# A nanobody interface on an IrrE N-terminal-like domain

The surface covered by the nanobody consisted of an exposed β-strand and the helices beside it, on an IrrE N-terminal-like domain-containing protein from Pseudomonadaceae. It offered backbone groups for strand pairing, a cluster of leucines and a rim of polar and charged side chains. All structures and binding outcomes described here were predicted by computation, not measured in the laboratory.

Target sequence: MIVSTQKAVEFAKQALQLAWDGNLPVKPEVIAQALVVFKKDDATGAVENVPIRVRRQNSFSLGTASGQASLENTSEGWAYFCDYNGDEISYRNRFTVAHELGHVLLRHVHEGKNRLRDSTFGNSDPVERAANTFAAELIMPEQKVREMFIGSPTVQQLAEAFGVSNAAMSYRLQNLGLVR

Starting nanobody sequence: DVQLVESGGGLVQPGGSLRLSCAASGFTSSLKAMGWFRQAPGKEREFIGAIVLSSGSTYYADSEQGRFTISRDNSKNTLYLQMNSLRPEDTAVYYCAKLNFEGDSKTWIYARNYWGQGTLVTVSS

Computed backbone of the complex, before any changes:
């Protein structure tokens, strides 16, 4: 599994290159469901294709968690699930889906640990920090933020364009060194 | 956006050979790896092999190793699949696709929504 924030950024950029249509806001559910994780089984030569699905849940199913990432064996075969709480507001849902996709692509979810429930998106755990870093890059791609920043926009204008909270956009701008 | 167009399919007799081409256009500088897949009627899409564009390293499904060869031209805009010793079970629509890899040769990621129309290969006497 991958906990490097540098690798998390790289994988987010790869996901964007593979599946993003270039429009804002970035729709992580569209990106996630467009991606397939596959591997070759050395013993049989078979290739296993594992789709990624986004699943709307509610507070009854998730309890206090905001989302979860899982690997589940369904009637149609194995699939990764990025679950979000549909009772939360849209920009929170967008971040949650991107965060859970980070867990999937960074290999935090696998047969040995087939479920990660996310109550908060804090950075104290290296696994969570990597998923947060992935999500920030996916939803607020650095190059696109820098391009739009040239026009001297307000934080609110950027947040609306990217479909994120003002707080998330402010933090992103600080992290990119565009504001103090 | 990268657009991929497959060509070179056709009718060929068992034991014959065929070379498929995949022309890439658009933001080709974003390509990290490319692969070939095929889908026979009523079957799931099957991975054939891949090439990492930076190194030229190739990887093949075990079932296809030795009969099929993946190559590219020096411009890195065209991917080829050389198919030899063709059999009726090789009849399928062949697709190329963008790939990215996780840092080992066993786990890859592709986007299902970037498939072209493919190129039909029919192996029949």
């Amino acid at each position: 599994m991958i906990v490097s924030t540098q690798k998390a950024v790289e994988f987010a950029k790869q996901a964007l290159q593979l599946a993003w249509d270039g429009n804002l806001p970035v729709k992580p559910e569209v990106i996630a469901q467009a991606l397939v994780v596959f591997k070759k089984d050395d013993a049989t030569g078979a290739v296993e294709n594992v789709p990624i699905r986004v699943r709307r849940q509610n507070s009854f199913s998730l309890g206090t968690a905001s989302g979860q990432a899982s690997l589940e064996n369904t009637s149609e075969g194995w699939a990764y699930f990025c679950d979000y709480n549909g009772d939360e507001i849209s920009y929170r849902n967008r971040f949650t889906v991107a965060h859970e996709l980070g867990h999937v692509l960074l290999r935090h979810v696998h047969e040995g640990k087939n479920r990660l429930r996310d109550s908060t998106f804090g950075n104290s755990d290296p696994v969570e920090r990597a998923a947060n870093t992935f999500a920030a890059e996916l939803i607020m791609p650095e190059q696109k933020v820098r391009e739009m920043f040239i026009g001297s926009p307000t934080v609110q204008q950027l947040a609306e364009a990217f479909g994120v909270s003002n707080a998330a956009m402010s933090y992103r701008l600080q992290n990119l060194g565009l504001v103090r | 956006d990268v657009q991929l167009v497959e060509s070179g399919g056709g009718l060929v007799q068992p034991g014959g050979s065929l070379r498929l081409s995949c022309a890439a256009s658009g933001f080709t500088s974003s390509l990290k790896a490319m692969g070939w897949f095929r889908q026979a009627p009523g079957k799931e899409r099957e991975f054939i092999g891949a090439i990492v564009l930076s190194s030229g390293s190739t990887y093949y499904a075990d079932s296809e190793q030795g009969r099929f060869t993946i190559s590219r031209d020096n411009s890195k805009n065209t991917l080829y699949l050389q198919m030899n010793s063709l059999r009726p079970e090789d009849t399928a629509v062949y697709y190329c696709a963008k790939l990215n890899f996780e840092g080992d040769s066993k786990t890859w990621i592709y986007a299902r929504n970037y498939w072209g129309q493919g190129t039909l290969v029919t192996v029949s006497s």

In the starting model, the binder's third complementarity-determining region (CDR3) ran along the target strand, making backbone hydrogen bonds to Val36, Phe38 and Lys40. It also covered target Leu18, Leu35 and Leu105 and reached the helical residues Gln14 and Gln17. Each step below was made from, and compared with, the current lead, meaning the best design up to that point.

## The strand face around target Phe38

The first step combined Trp108→Lys/Tyr114→Phe in CDR3. Binder Trp108 had lain against target Phe38 and shared a backbone hydrogen bond with it, while Tyr114 had touched target Leu18 and Ala19. The variant ranked far lower than the starting design and could not be placed on the target with confidence. Exchanging an indole for a charged chain beside Phe38 was a plausible cause, although the two substitutions were not separated.

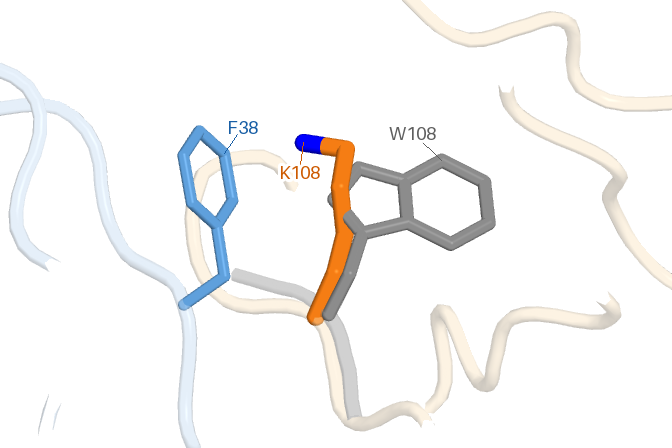
Trp108→Lys beside target Phe38, with the old side chain in gray, the new one in orange and the target in blue. These views use one predicted model apiece and draw its polar contacts as dashes; the text counts only contacts that most of the models share.

Leu99→Tyr altered another CDR3 residue that had rested on target Phe38. It scored below the starting design. No reliable binding geometry emerged, so it could only be surmised that the larger ring crowded the binder residues already gathered around Phe38.

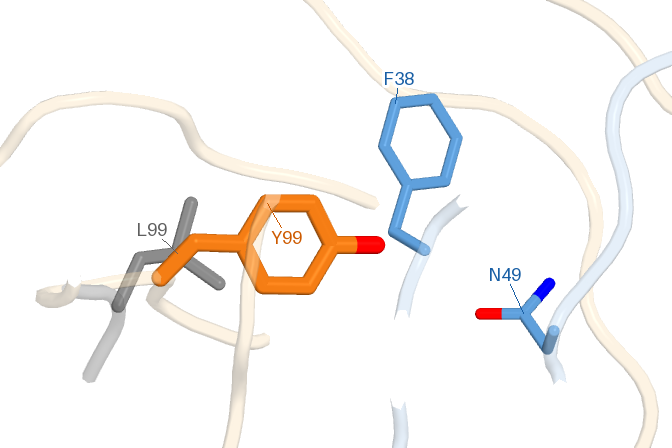
Leu99→Tyr with target Phe38 and Asn49.

Lys106→Arg/Tyr110→Met changed two residues paired with the strand. Binder Lys106 had bonded to the backbone of target Lys40 and formed a salt bridge with Asp42. Binder Tyr110 had paired with target Val36, covered Val36 and Phe38, and hydrogen-bonded to Asn49. The combination came out far behind in the prediction, and its position on the target was uncertain. Loss of the tyrosine ring may have contributed, but neither substitution was tested alone.

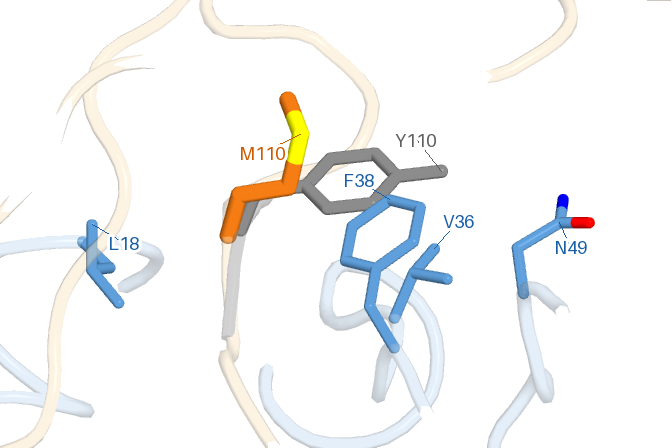
Tyr110→Met with target Leu18, Val36, Phe38 and Asn49.

## Between the strand and the Leu18 helix

Ala111→Asn replaced a CDR3 alanine that had touched target Leu18. The variant ranked higher than the starting design and became the current lead. Asn111 formed a hydrogen bond to the Leu18 backbone; elsewhere, binder Tyr59 met target Lys40, and binder Tyr114 lost its contact with Ala19. A short amide probably suited this position because it could satisfy a backbone polar group near the end of the helix without adding much bulk.

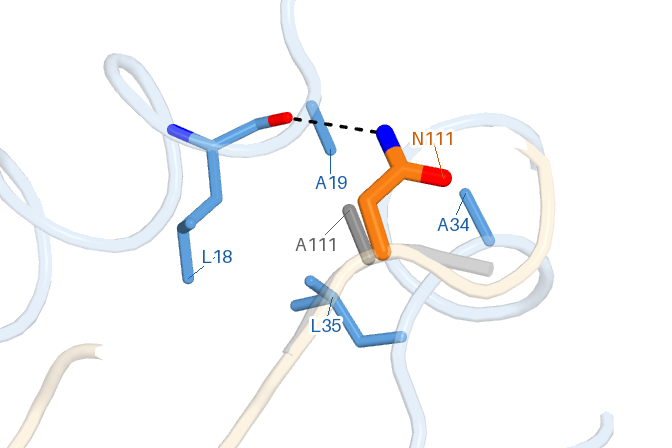
Ala111→Asn among target Leu18, Ala19, Ala34 and Leu35.

The next step, Lys106→Gly, removed the binder side chain that bridged to target Asp42, at a residue whose backbone paired with Lys40. It scored about level with the current lead and was not retained. Gly106 only grazed target Phe38, Lys39 and Lys40, and the contacts of binder Tyr59 with Lys40 and binder Ile109 with Leu35 disappeared. The salt bridge apparently contributed little, as is common where water competes for charged groups.

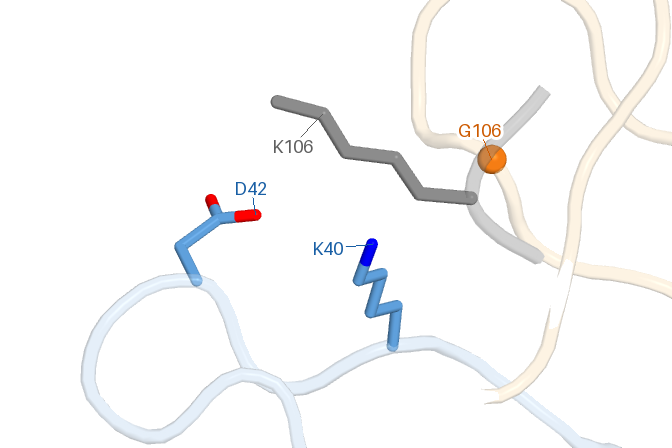
Lys106→Gly with target Lys40 and Asp42.

Tyr110→Ser exchanged the binder ring that covered target Val36 and Phe38, and reached Asn49, for a small polar side chain. This design ranked lower than the current lead. Ser110 kept only the backbone bond to Val36. The binder framework also adjusted: Phe37 replaced Phe47 against target Phe38, Arg45 gained a backbone hydrogen bond to target Asn49, and Tyr59 left target Lys40. Strand pairing alone seemed unable to make up for the missing ring.

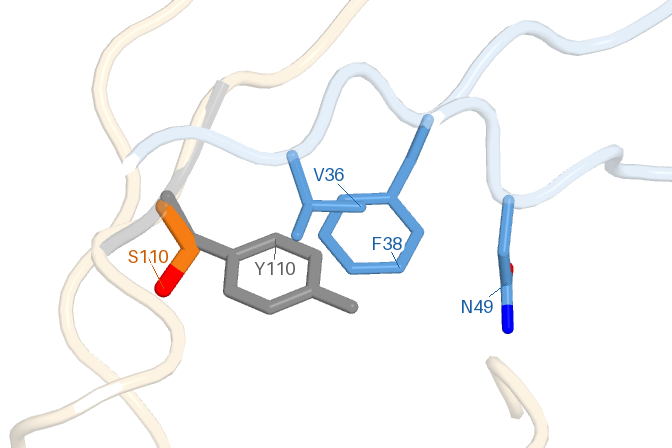
Tyr110→Ser with target Val36, Phe38 and Asn49.

On the helical side, Asn100→Gly removed a CDR3 side chain from a residue that had contacted target Gln14 and Leu18 and hydrogen-bonded to Gln17 and the Gln14 backbone. The variant came out far ahead in the prediction and became the current lead, with Asn111 retained. Gly100 made only marginal contact with Gln14 and Leu18. Binder Asp62 shifted its packing from target Gly45 to Lys40, which lost its contact with binder Tyr59 and its backbone bond to Lys106. These contacts did not explain the gain; glycine may have relieved crowding or strain in the loop.

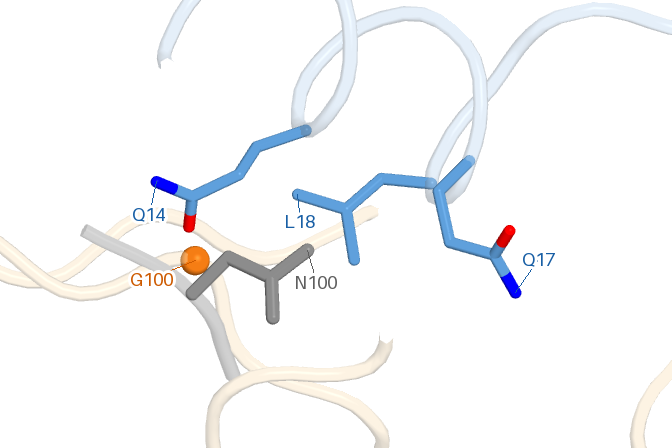
Asn100→Gly with target Gln14, Gln17 and Leu18.

Asn111→Met put a longer, nonpolar chain in place of the binder amide bonded to the target Leu18 backbone. It scored far below the current lead. Met111 lay against Leu18 and Ala19, binder Ser30 and Phe101 reached target Gln17 and Leu105, respectively, and binder Lys106 paired again with Lys40. The added contacts presumably could not offset a lost hydrogen bond and greater bulk in a confined space.

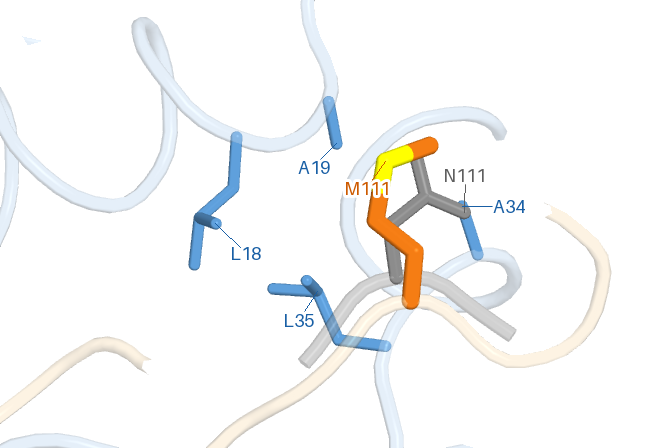
Asn111→Met among target Leu18, Ala19, Ala34 and Leu35.

Phe101→Trp enlarged a CDR3 residue whose contact with the target was a backbone hydrogen bond to Gln14. The ranking was essentially unchanged, and the current lead stood. Trp101 made the same bond and nothing more, suggesting that the larger ring found no useful surface.

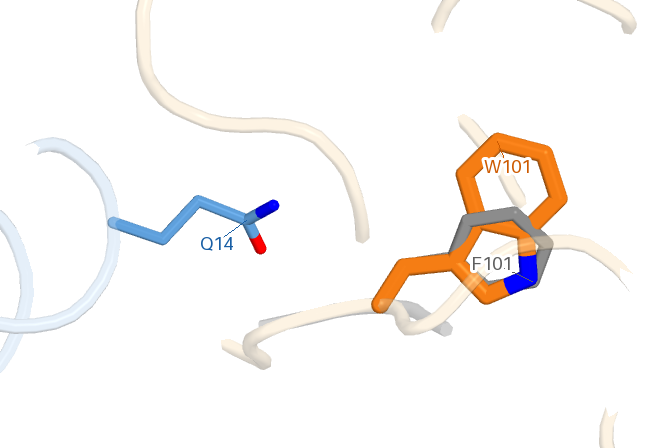
Phe101→Trp beside target Gln14.

In Lys106→Tyr/Asn111→Trp, aromatic residues replaced the binder's partners for target Asp42 and the Leu18 backbone. The pair ranked far lower than the current lead. Tyr106 merely brushed target Phe38, and Trp111 scarcely met Leu18, Ala34 and Leu35. Binder Lys32, Asp62 and Ile109 also lost their respective packing against target Gln14, Lys40 and Leu105. An oversized residue at 111 could have displaced the loop, although this step did not isolate it.

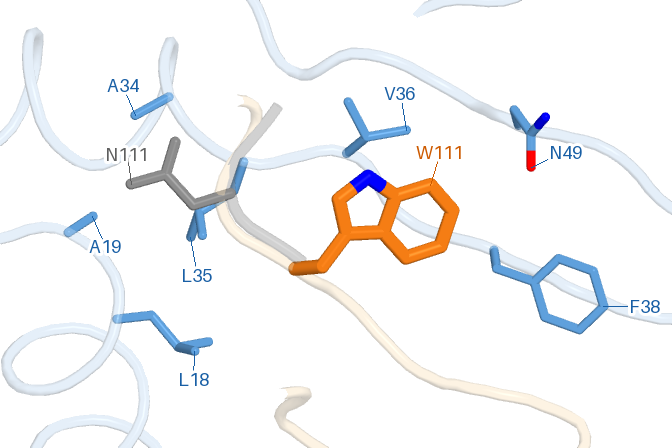
Asn111→Trp with target residues including Leu18, Ala19, Ala34 and Leu35.

## The helical rim and the leucine cluster

Arg112→Tyr changed a CDR3 residue near the start of the target strand, where the arginine had hydrogen-bonded to the backbones of Gln33 and Ala34 and lain across Ala34 and Val36. The variant came out behind the current lead. Tyr112 preserved the Ala34 bond and Val36 contact, but not the Gln33 bond or the packing against Ala34. Target Lys40 regained its backbone bond to binder Lys106 and lost its packing with Asp62. The rigid ring probably could not reproduce arginine's flexible reach to a backbone carbonyl.

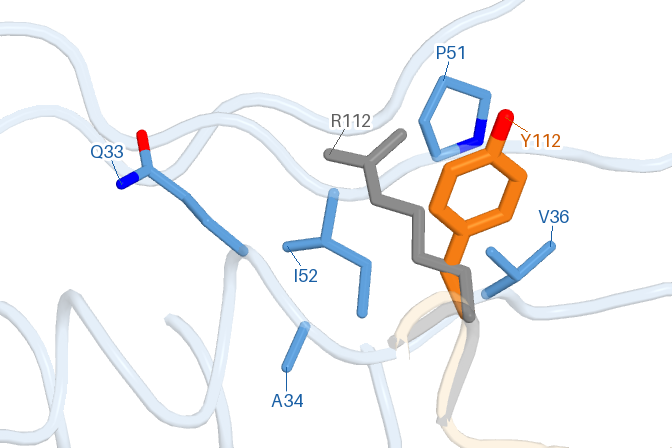
Arg112→Tyr with target Gln33, Ala34, Val36, Pro51 and Ile52.

Arg112→Asp shortened the same binder side chain and reversed its charge beside target Gln33, Ala34 and Val36. It too scored below the current lead. Asp112 retained the same reduced contacts as tyrosine, while binder Ser30 gained a backbone hydrogen bond to target Gln17 and binder Asp62 no longer lay against Lys40. That such different replacements shared these losses pointed to a specific fit of arginine at Gln33 and Ala34.

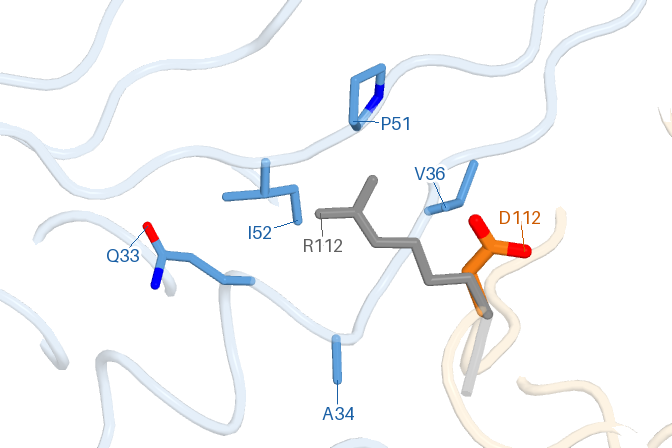
Arg112→Asp with target Gln33, Ala34, Val36, Pro51 and Ile52.

In CDR1, Lys32→Tyr replaced a residue that had formed a salt bridge with target Glu10 and touched Gln14. The design ranked alongside the current lead and was not carried forward. Tyr32 kept the Gln14 contact without the salt bridge, and binder Lys106 recovered its backbone bond to target Lys40. This peripheral charge pair thus appeared dispensable.

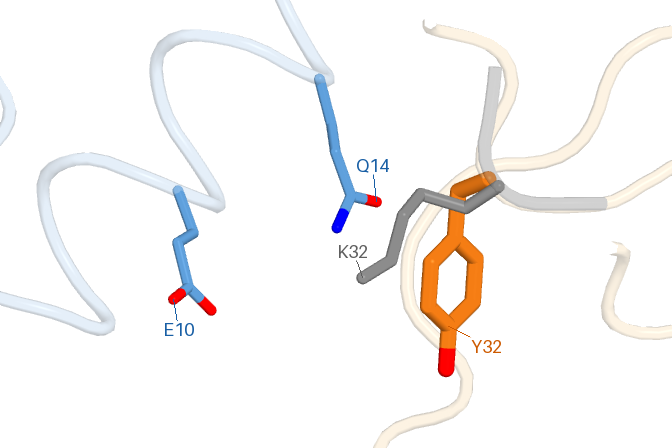
Lys32→Tyr with target Glu10 and Gln14.

Phe101→Tyr added a hydroxyl to the binder residue whose backbone bonded to target Gln14. It came out roughly even with the current lead, which was kept. The bond persisted, and binder Asp62 gained a contact with target Gly45. As with tryptophan, the identity of the ring seemed to matter little.

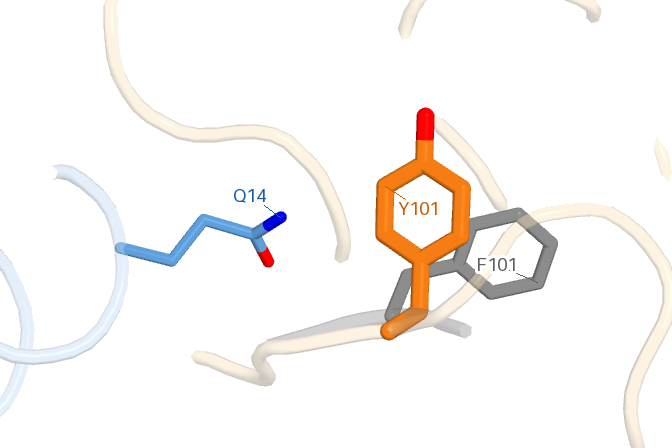
Phe101→Tyr beside target Gln14.

Phe101→Gly/Ile109→Val removed that ring altogether and shortened the binder residue seated on target Leu18, Leu35 and Leu105. The variant scored above the current lead and replaced it. Gly101 still bonded to Gln14, and Val109 still touched the same leucines. Target Lys40 paired again with binder Lys106 but lost its packing with Asp62. A less bulky loop may have settled more easily, but the gain could not be assigned to either substitution.

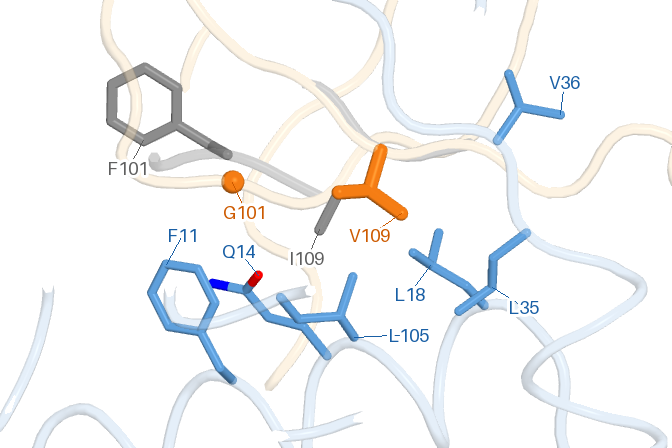
Phe101→Gly/Ile109→Val with target Phe11, Gln14, Leu18, Leu35, Val36 and Leu105.

Thr28→Glu/Arg112→Val altered a CDR1 residue hydrogen-bonded to target Gln17 together with the arginine that met target Gln33, Ala34 and Val36. In the prediction, this design fell far behind the current lead. Neither new residue held a stable contact with the target. Binder Leu31 also left Gln17, and binder Glu102 lost its salt bridge to target Arg107. The result agreed with the earlier cost of replacing Arg112, although Glu28 may have added to it.

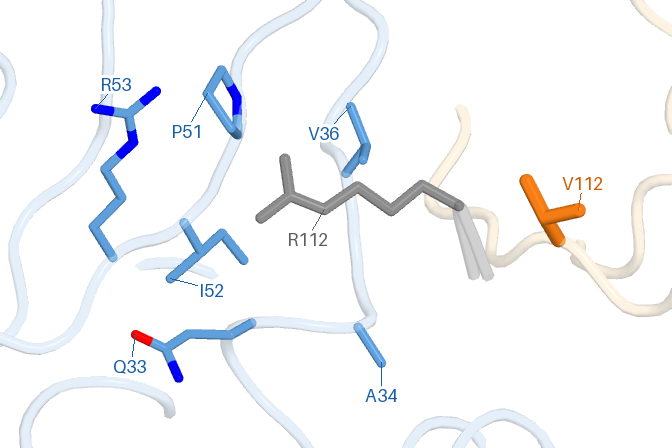
Arg112→Val with target Gln33, Ala34, Val36, Pro51, Ile52 and Arg53.

Asn111→Trp, now made alone, replaced the binder amide bonded to the target Leu18 backbone. It ranked far lower than the current lead. Trp111 rested against target Leu18 and Ala34 without that hydrogen bond. Together with the methionine variant, this suggested that large hydrophobic side chains fitted poorly here, despite the nonpolar neighbours.

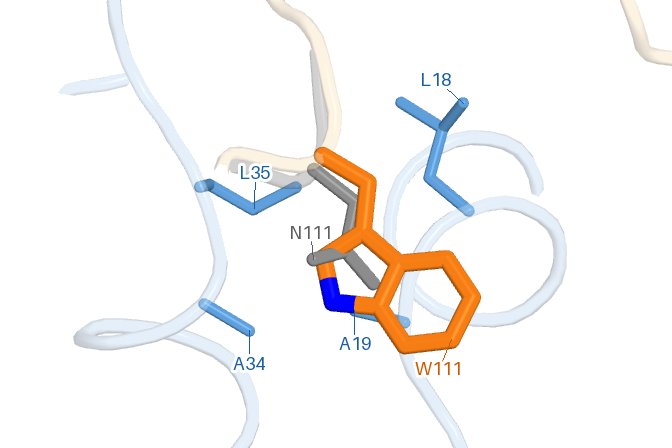
Asn111→Trp among target Leu18, Ala19, Ala34 and Leu35.

## The interface as a whole

The best design overall carried Asn100→Gly/Phe101→Gly/Ile109→Val/Ala111→Asn. It ranked far higher than the starting nanobody, and its interface was predicted with confidence.

Final nanobody sequence: DVQLVESGGGLVQPGGSLRLSCAASGFTSSLKAMGWFRQAPGKEREFIGAIVLSSGSTYYADSEQGRFTISRDNSKNTLYLQMNSLRPEDTAVYYCAKLGGEGDSKTWVYNRNYWGQGTLVTVSS

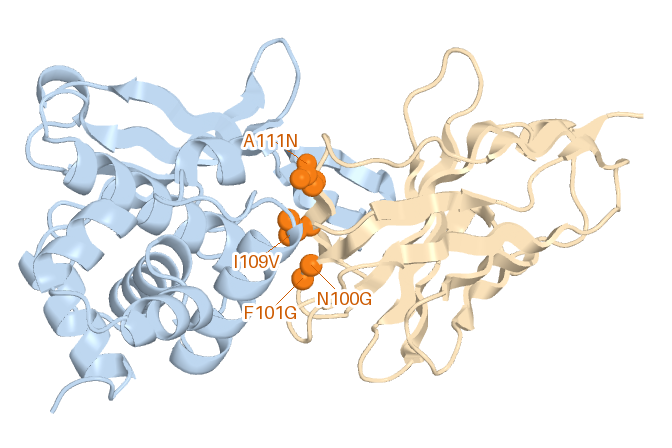
The final complex, with the target in pale blue, the binder in pale orange and the side chains that differ from the start as orange spheres.

The predictions favoured a CDR3 whose residues 106, 108, 110 and 112 paired through their backbones with target Lys40, Phe38, Val36 and Ala34. Along this segment, they preferred the aromatic Tyr110 over target Val36 and Phe38, the compact, polar Asn111 at the Leu18 backbone, and the long hydrogen-bond donor Arg112 at Gln33. The best design also kept Trp108 on target Phe38 and an aliphatic residue at 109 on the leucine cluster, although neither position was varied alone.

Beside the target helix, glycine was favoured over asparagine at binder position 100, despite making less contact. Position 101 accepted several residues, and the salt bridges from binder Lys32 and Lys106 could each be lost at little predicted cost. The changes to avoid, on these predictions, were tyrosine in place of Leu99, removal of the ring at 110, a large hydrophobic side chain at 111, and replacement of Arg112.